User: What is the target?

Model: It is a nucleotidyltransferase domain-containing protein from Methanomicrobia, possibly just one domain of it. The site is a helical face of acidic and hydrophobic residues beside a strand.

User: Here is the target sequence: MNRKQIAKEFANEVTRMFGNEIENITLFGSVARGEDDTESDIDVLIIWKGDKVEGWDRLEEMAFDIFIRYNALISIKLISPAEYKNMKDFLFMKDVRKEGVVIG

The binder is a nanobody, numbered sequentially along its chain, and starts as: QVQLVESGGGLVQPGGSLRLSCAASRSISSFSIMGWYRQAPGKERESVASHSSRGRTHYADSVKGRFTISRDNAKNTVYLQMNSLKPEDTAVYYCTTAGFKGEGSSWGQGTQVTVSS

Backbone model:
Amino acid sequence: MNRKQIAKEFANEVTRMFGNEIENITLFGSVARGEDDTESDIDVLIIWKGDKVEGWDRLEEMAFDIFIRYNALISIKLISPAEYKNMKDFLFMKDVRKEGVVIG
Amino acid sequence: QVQLVESGGGLVQPGGSLRLSCAASRSISSFSIMGWYRQAPGKERESVASHSSRGRTHYADSVKGRFTISRDNAKNTVYLQMNSLKPEDTAVYYCTTAGFKGEGSSWGQGTQVTVSS
């Protein structure tokens, strides 16, 4: 299974578990650009409406399940809708805006 | 940005033991996955052991029962205890962290483990 497919599987599981707390899930970085290799991280941005401490807790364990299943590292950026508006000029947001692919 | 420094490698006879250390420049309690990978000459890098922030561990079949990963959050250090070492364990061992707070994976420079008589 390629890394884009793994990212979509992760996003589907997250959405199934936490649908009302997710605004969107966006793939970015080398996987989104099609420049990934077997050692590349899968970079995802999750715009999360719920409590971030609880969100990190739950999402970290789901990412670990993906790592065990596929030997693939999910790198999660977890931000609120308000933080998203305030972070438009951050370096990682350039990648998200330029090459991001919504996957959930 | 986290920096990782591996230590504890060396030359050891078959059946021997080594304990690898990975010192992190920031608190490791905030990382979801800490792990050890290895790469032997001419081979792809492979996962050896991993540890979730909630204490779940996973081991490659080739090291299960011989290697133990652990964390010491107070020292910002991850360990790999390697027992019953075999020549097949000869490799450069790398410590890594995974994806938390918007950071990608970080890797150390590696520490050489050589198992040979």
């Amino acid at each position: 299974m390629n890394r884009k497919q793994i990212a979509k599987e992760f996003a589907n599981e997250v959405t199934r578990m936490f649908g009302n707390e997710i605004e969107n899930i966006t793939l970015f970085g080398s996987v989104a650009r099609g420049e990934d290799d077997t050692e590349s991280d899968i970079d995802v941005l999750i715009i999360w409406k719920g409590d971030k401490v609880e969100g990190w807790d739950r999402l970290e364990e789901m990412a670990f399940d993906i790592f065990i299943r596929y030997n693939a590292l999910i790198s999660i950026k977890l931000i609120s809708p308000a933080e998203y508006k305030n972070m438009k000029d951050f370096l990682f947001m350039k990648d998200v805006r330029k090459e991001g692919v919504v996957i959930g | 940005q986290v920096q990782l420094v591996e230590s504890g490698g060396g030359l050891v006879q078959p059946g021997g033991s080594l304990r690898l250390s990975c010192a992190a420049s920031r608190s490791i309690s905030s990382f979801s996955i800490m792990g050890w990978y290895r790469q032997a000459p001419g081979k792809e890098r492979e996962s050896v052991a991993s540890h979730s922030s909630r204490g779940r561990t996973h081991y490659a079949d080739s090291v299960k029962g011989r290697f133990t990963i652990s964390r010491d959050n107070a020292k910002n250090t991850v360990y790999l205890q390697m027992n019953s070492l075999k020549p097949e364990d000869t490799a450069v061992y790398y410590c890594t962290t995974a994806g938390f707070k918007g950071e990608g994976s970080s890797w150390g420079q590696g520490t050489q483990v050589t198992v040979s008589s």

Model: The structures and binding outcomes that follow are all computed estimates, and none has been measured. Each candidate is compared with the parent sequence, the best design so far.

User: What's the likely effect of I33F, in CDR1?

Model: Likely no real change. Ile33 packs against the target's Phe64 and Phe67. The larger phenylalanine also reaches target Leu73, without apparent benefit, so the parent sequence stays.

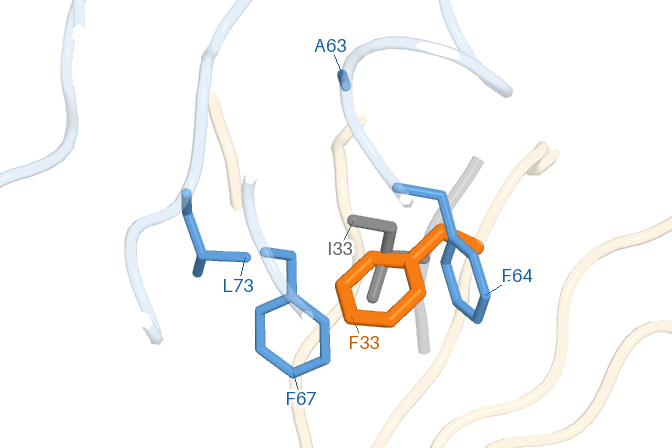
I33F near target Ala63, Phe64, Phe67 and Leu73, with the old side chain gray, the new one orange and target residues blue. The close-ups each come from a single predicted structure, whose polar contacts are dashed; the discussion ignores those that don't recur across predictions.

User: If we make G99R in CDR3, do we lose affinity?

Model: No, predicted affinity holds. Gly99 has no stable contact, and arginine only grazes target Leu73. The binder's Phe100 gains hydrophobic packing, but hydrogen bonds to target Glu61 and Lys77 disappear, perhaps cancelling that out. The change is not adopted.

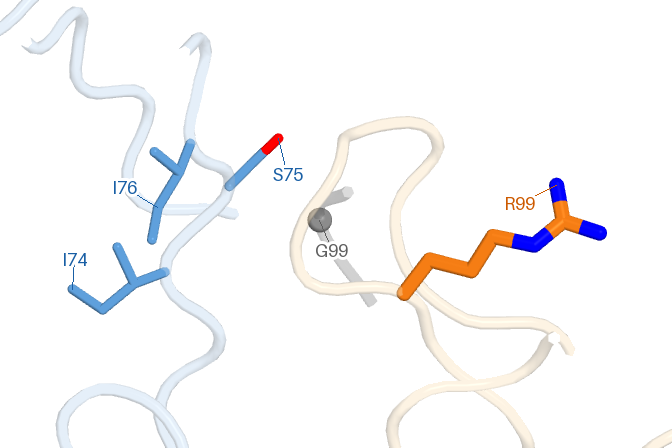
G99R near target Ile74, Ser75 and Ile76.

User: What is the net effect of S32Y in CDR1 with R56L in CDR2?

Model: A predicted loss, so both are dropped. Ser32 rests against target Glu60, while Arg56 forms salt bridges with target Glu61 and Asp65 and packs on Phe64. The candidate has no reliable pose. Leucine cannot form those bridges, but either change could be responsible.

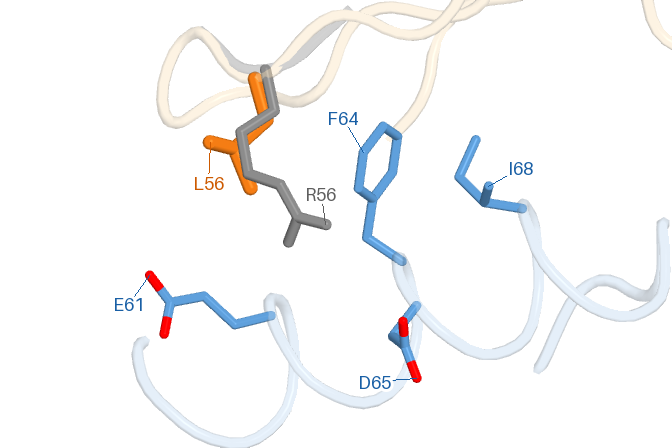
R56L near target Glu61, Phe64, Asp65 and Ile68.

User: With S52F and R54A, both in CDR2, does the binder hold on any differently?

Model: Yes, it is expected to hold less well, and neither is kept. Ser52 hydrogen-bonds to target Glu61, and Arg54 pairs with target Asp57. The new side chains can do neither, but with no dependable pose and both changed together, the cause is uncertain.

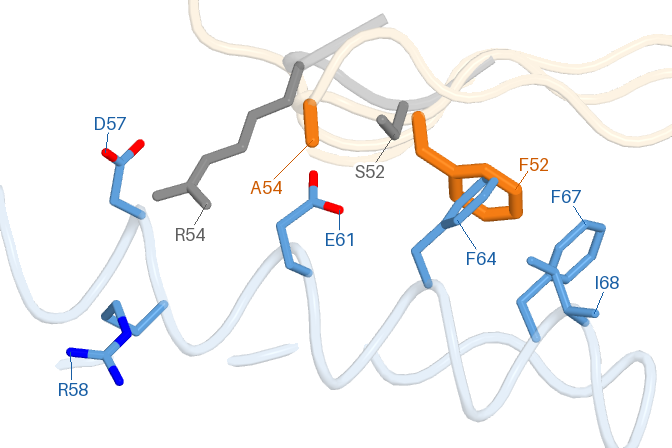
S52F and R54A, laid onto the earlier pose, near target Asp57, Arg58, Glu61, Phe64, Phe67 and Ile68.

User: What would H58Q in CDR2 likely do?

Model: Likely weaken binding, so histidine stays. His58 lies against target Ile68, whereas the glutamine candidate cannot be placed with confidence. A flexible amide may substitute poorly for the compact ring.

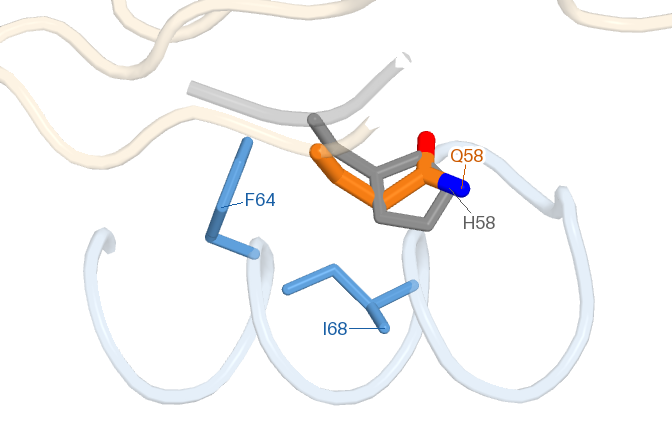
H58Q near target Phe64 and Ile68.

User: Do K101R and G102A in CDR3 cost us affinity?

Model: No, we are predicted to gain it, and this becomes the parent sequence. Lys101 only brushes target Trp56, but arginine packs against it and forms a salt bridge with Glu60. Its flat, charged tip suits an aromatic ring beside an acid. Ala102 loses glycine's backbone hydrogen bond to target Lys77, while the binder's Phe100 gains packing on target Ala63 and Phe64. This candidate alone cannot apportion the credit.

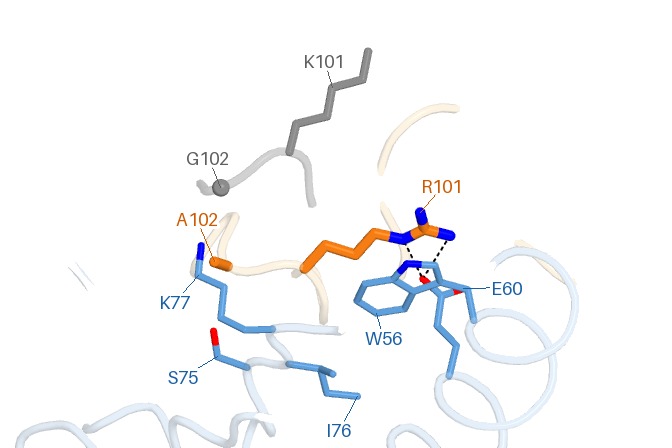
K101R and G102A, with the old binder laid onto the new pose, near target Trp56, Glu60, Ser75, Ile76 and Lys77.

User: What is the net effect of R56H in CDR2?

Model: A large predicted loss, with no trustworthy pose, so arginine stays. Histidine is shorter and mostly uncharged, and probably cannot replace the salt bridges to target Glu61 and Asp65.

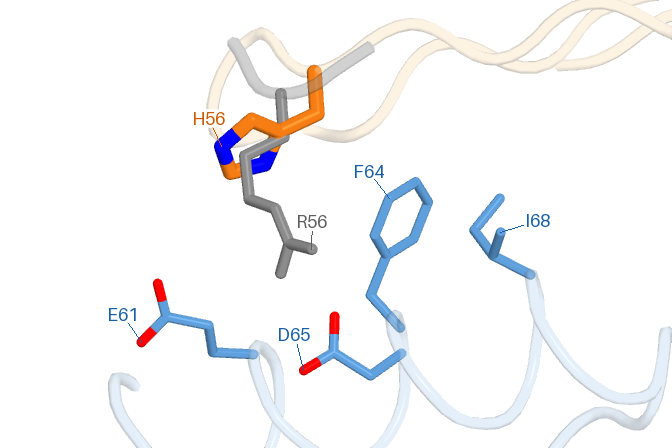
R56H near target Glu61, Phe64, Asp65 and Ile68.

User: If we swap in S50L in CDR2, does the binder's hold change?

Model: Yes, it is modelled to hold better, and this is the new parent sequence. Ser50 hardly reaches target Phe64 and Phe67, whereas leucine packs against both. Covering these rings with a hydrophobic side chain seems to outweigh a lost salt bridge between binder Arg54 and target Glu61.

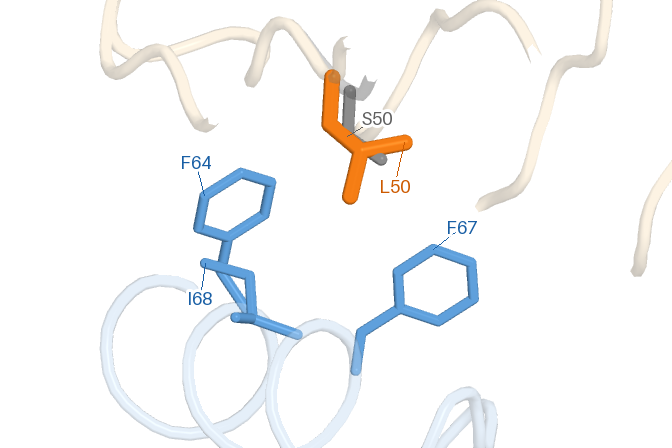
S50L near target Phe64, Phe67 and Ile68.

User: What's the likely effect of H58F in CDR2?

Model: Likely a loss, and it is set aside. Phenylalanine trades histidine's contact with target Ile68 for Phe64 and Phe67, and the pose shifts. Binder Tyr37 loses its hydrogen bond to target Asn71, and binder Arg54 comes near the target's like-charged Arg58. The displacement may cost more than the new packing offers.

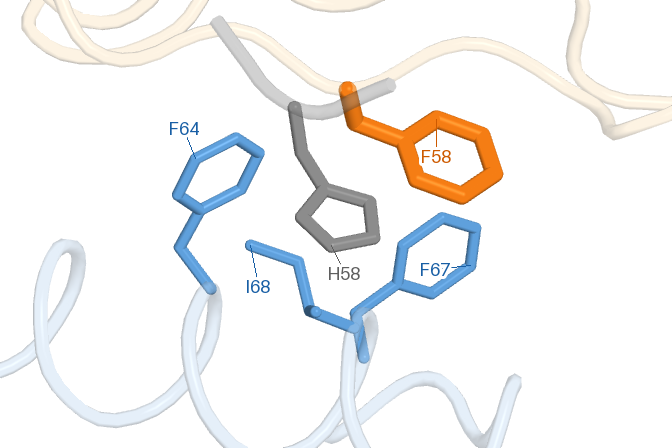
H58F near target Phe64, Phe67 and Ile68.

User: If we make F100K in CDR3, does affinity fall?

Model: Yes, predicted affinity falls sharply, so we keep Phe100. It packs against target Glu60, Ala63, Phe64 and Leu73, and its backbone hydrogen-bonds to that of Ile76. Lysine makes no lasting contact, presumably because a charge suits this largely hydrophobic spot poorly.

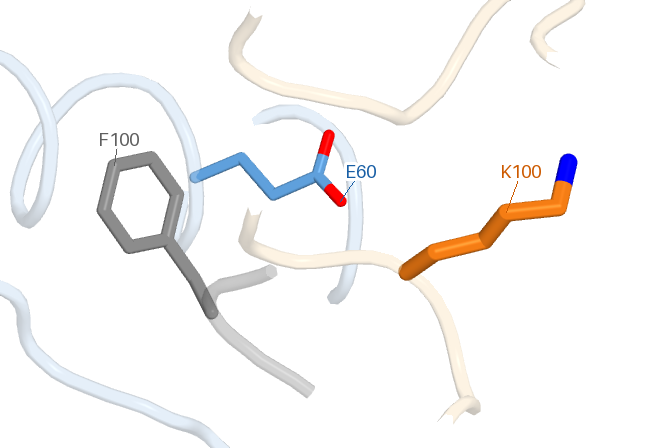
F100K, with the old binder laid onto the new pose, near target Glu60.

User: What is the net result of I33V in CDR1 with R56Y in CDR2?

Model: A computed loss in binding, so neither carries forward. Valine keeps isoleucine's contacts with target Phe64 and Phe67. Tyrosine packs on target Phe64 and hydrogen-bonds to Glu61, but arginine's salt bridges are gone. The missing charge is a plausible cause, though valine's share is unknown.

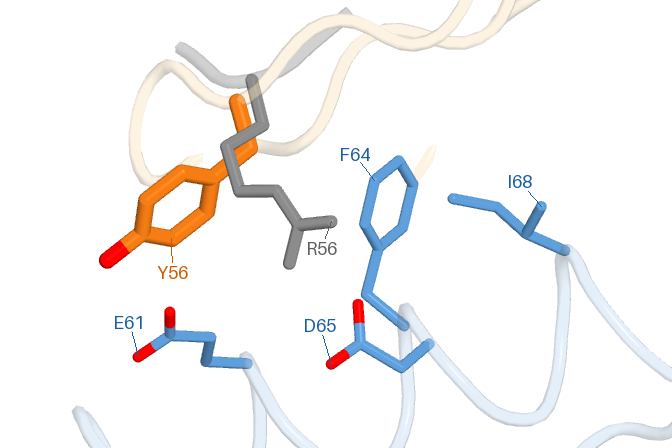
R56Y near target Glu61, Phe64, Asp65 and Ile68.

User: With R101L in CDR3, does the binder hold on differently?

Model: Yes, its predicted hold is far weaker, and Arg101 stays. Leucine still packs against target Trp56 but cannot pair with Glu60, suggesting that packing alone is not enough here.

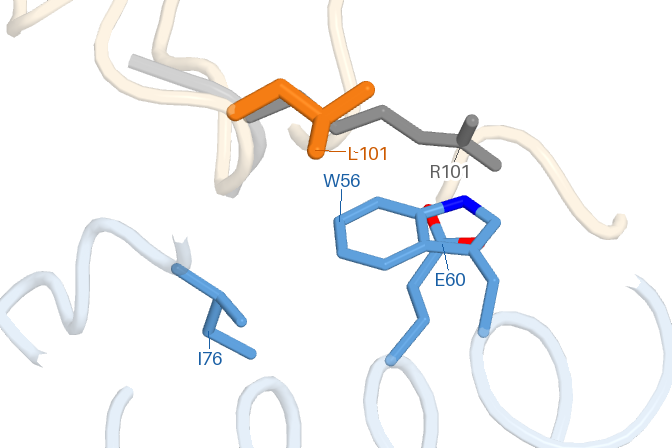
R101L near target Trp56, Glu60 and Ile76.

User: What would A102G in CDR3 likely do?

Model: Likely improve binding greatly, making it the parent sequence. In the current pose, alanine and glycine both make a backbone hydrogen bond to target Ser75, so the contacts don't explain the gain. Glycine may let the loop sit with less strain. Since this restores the original residue, it also points to K101R as the useful half of the earlier pair.

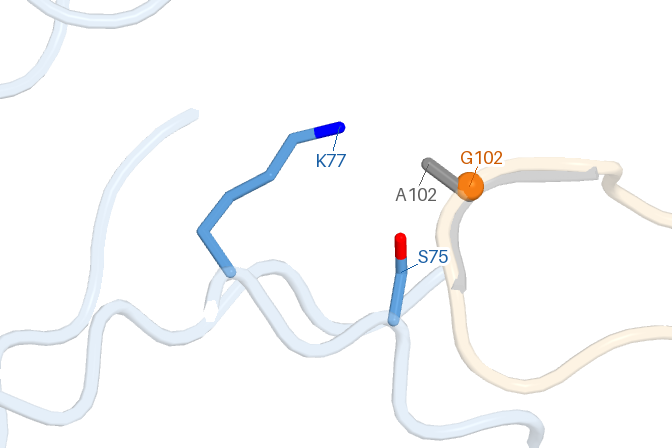
A102G near target Ser75 and Lys77.

User: Do we lose affinity with F100S in CDR3?

Model: Yes, affinity is expected to fall, and the parent sequence stands. Serine keeps the backbone bond to target Ile76 and adds a hydrogen bond to the backbone of Ile74. However, the ring's packing vanishes, as does the bond from binder Gly102 to target Ser75. As with lysine, a polar side chain seems unable to replace the ring.

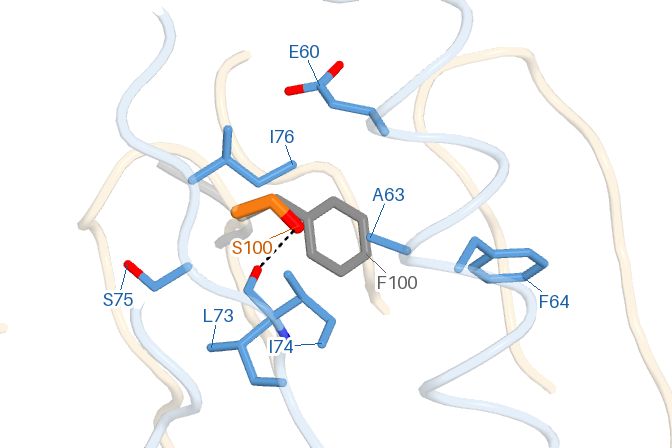
F100S near target Glu60, Ala63, Phe64, Leu73, Ile74, Ser75 and Ile76.

User: What is the net effect of S53K in CDR2 with G99L in CDR3?

Model: A large predicted loss, so both are discarded. Lys53, like serine, only skims target Glu60, and Leu99, like glycine, only skims target Leu73. Binder Tyr37 loses its packing on target Asn71, but the contacts neither explain so big a drop nor single out either change.

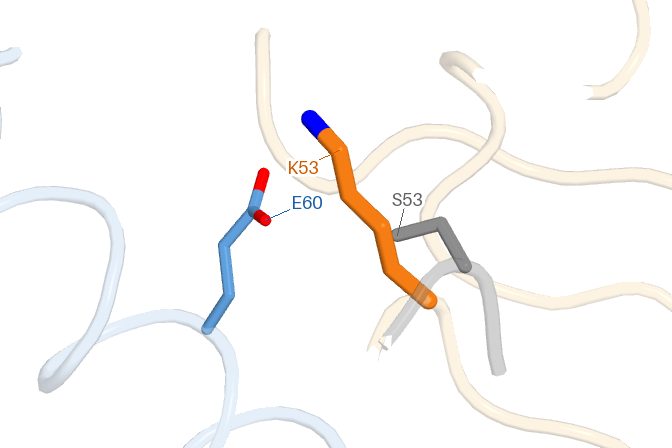
S53K near target Glu60.

User: If we swap in H58G in CDR2, is the hold any different?

Model: Yes, it is predicted to be much weaker, with no clear pose, so His58 remains. Glycine has no side chain to lay against target Ile68. Together with glutamine and phenylalanine, this suggests that histidine's particular size and shape matter.

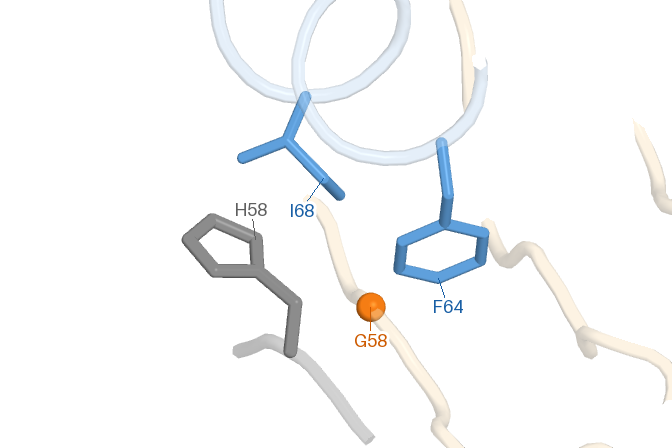
H58G near target Phe64 and Ile68.

User: What's the likely effect of R54K in CDR2?

Model: Likely little difference, so the parent sequence stays. Lysine gives up arginine's packing on target Glu61 but keeps the salt bridge with Asp57, so either positive side chain appears to serve.

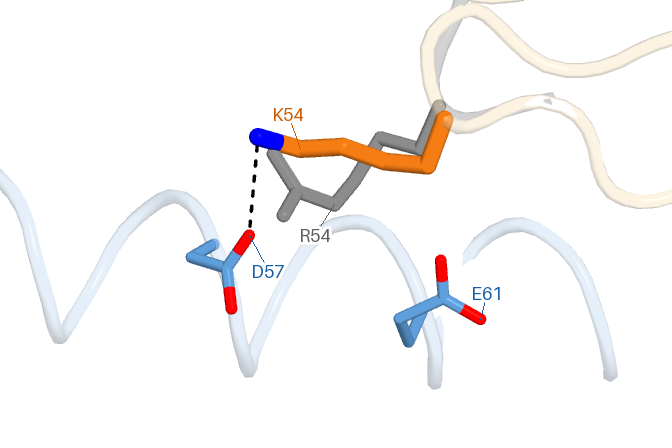
R54K near target Asp57 and Glu61.

User: Which design is best overall?

Model: The one carrying S50L and K101R, which has a confidently modelled interface and is predicted to bind far better than the start.

Its sequence is: QVQLVESGGGLVQPGGSLRLSCAASRSISSFSIMGWYRQAPGKERESVALHSSRGRTHYADSVKGRFTISRDNAKNTVYLQMNSLKPEDTAVYYCTTAGFRGEGSSWGQGTQVTVSS

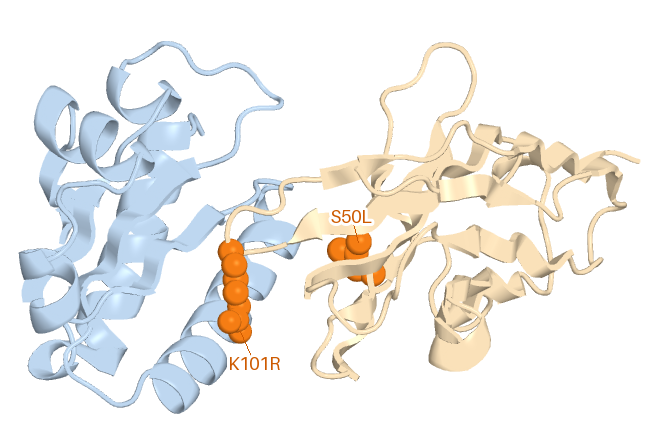
The final complex, with the target pale blue, the binder pale orange and side chains that differ from the start as orange spheres.

User: What does this target want from a binder?

Model: The predictions favor a hydrophobic center bordered by positive charges. The binder's Ile33 and Leu50 cover target Phe64 and Phe67, its Phe100 sits among target Ala63, Phe64 and Leu73, and its His58 rests on target Ile68. Around them, binder Arg56 pairs with target Glu61 and Asp65, binder Arg101 engages target Trp56 and Glu60, and arginine or lysine at binder position 54 meets target Asp57. The binder's backbone at Phe100 and Gly102 bonds to the target's strand, with glycine preferred over alanine.

On the binder, the predictions argue against removing the charge at 56 or 101, putting a polar side chain at 100, or replacing His58. Extra bulk at 33 or 99 brings no expected gain.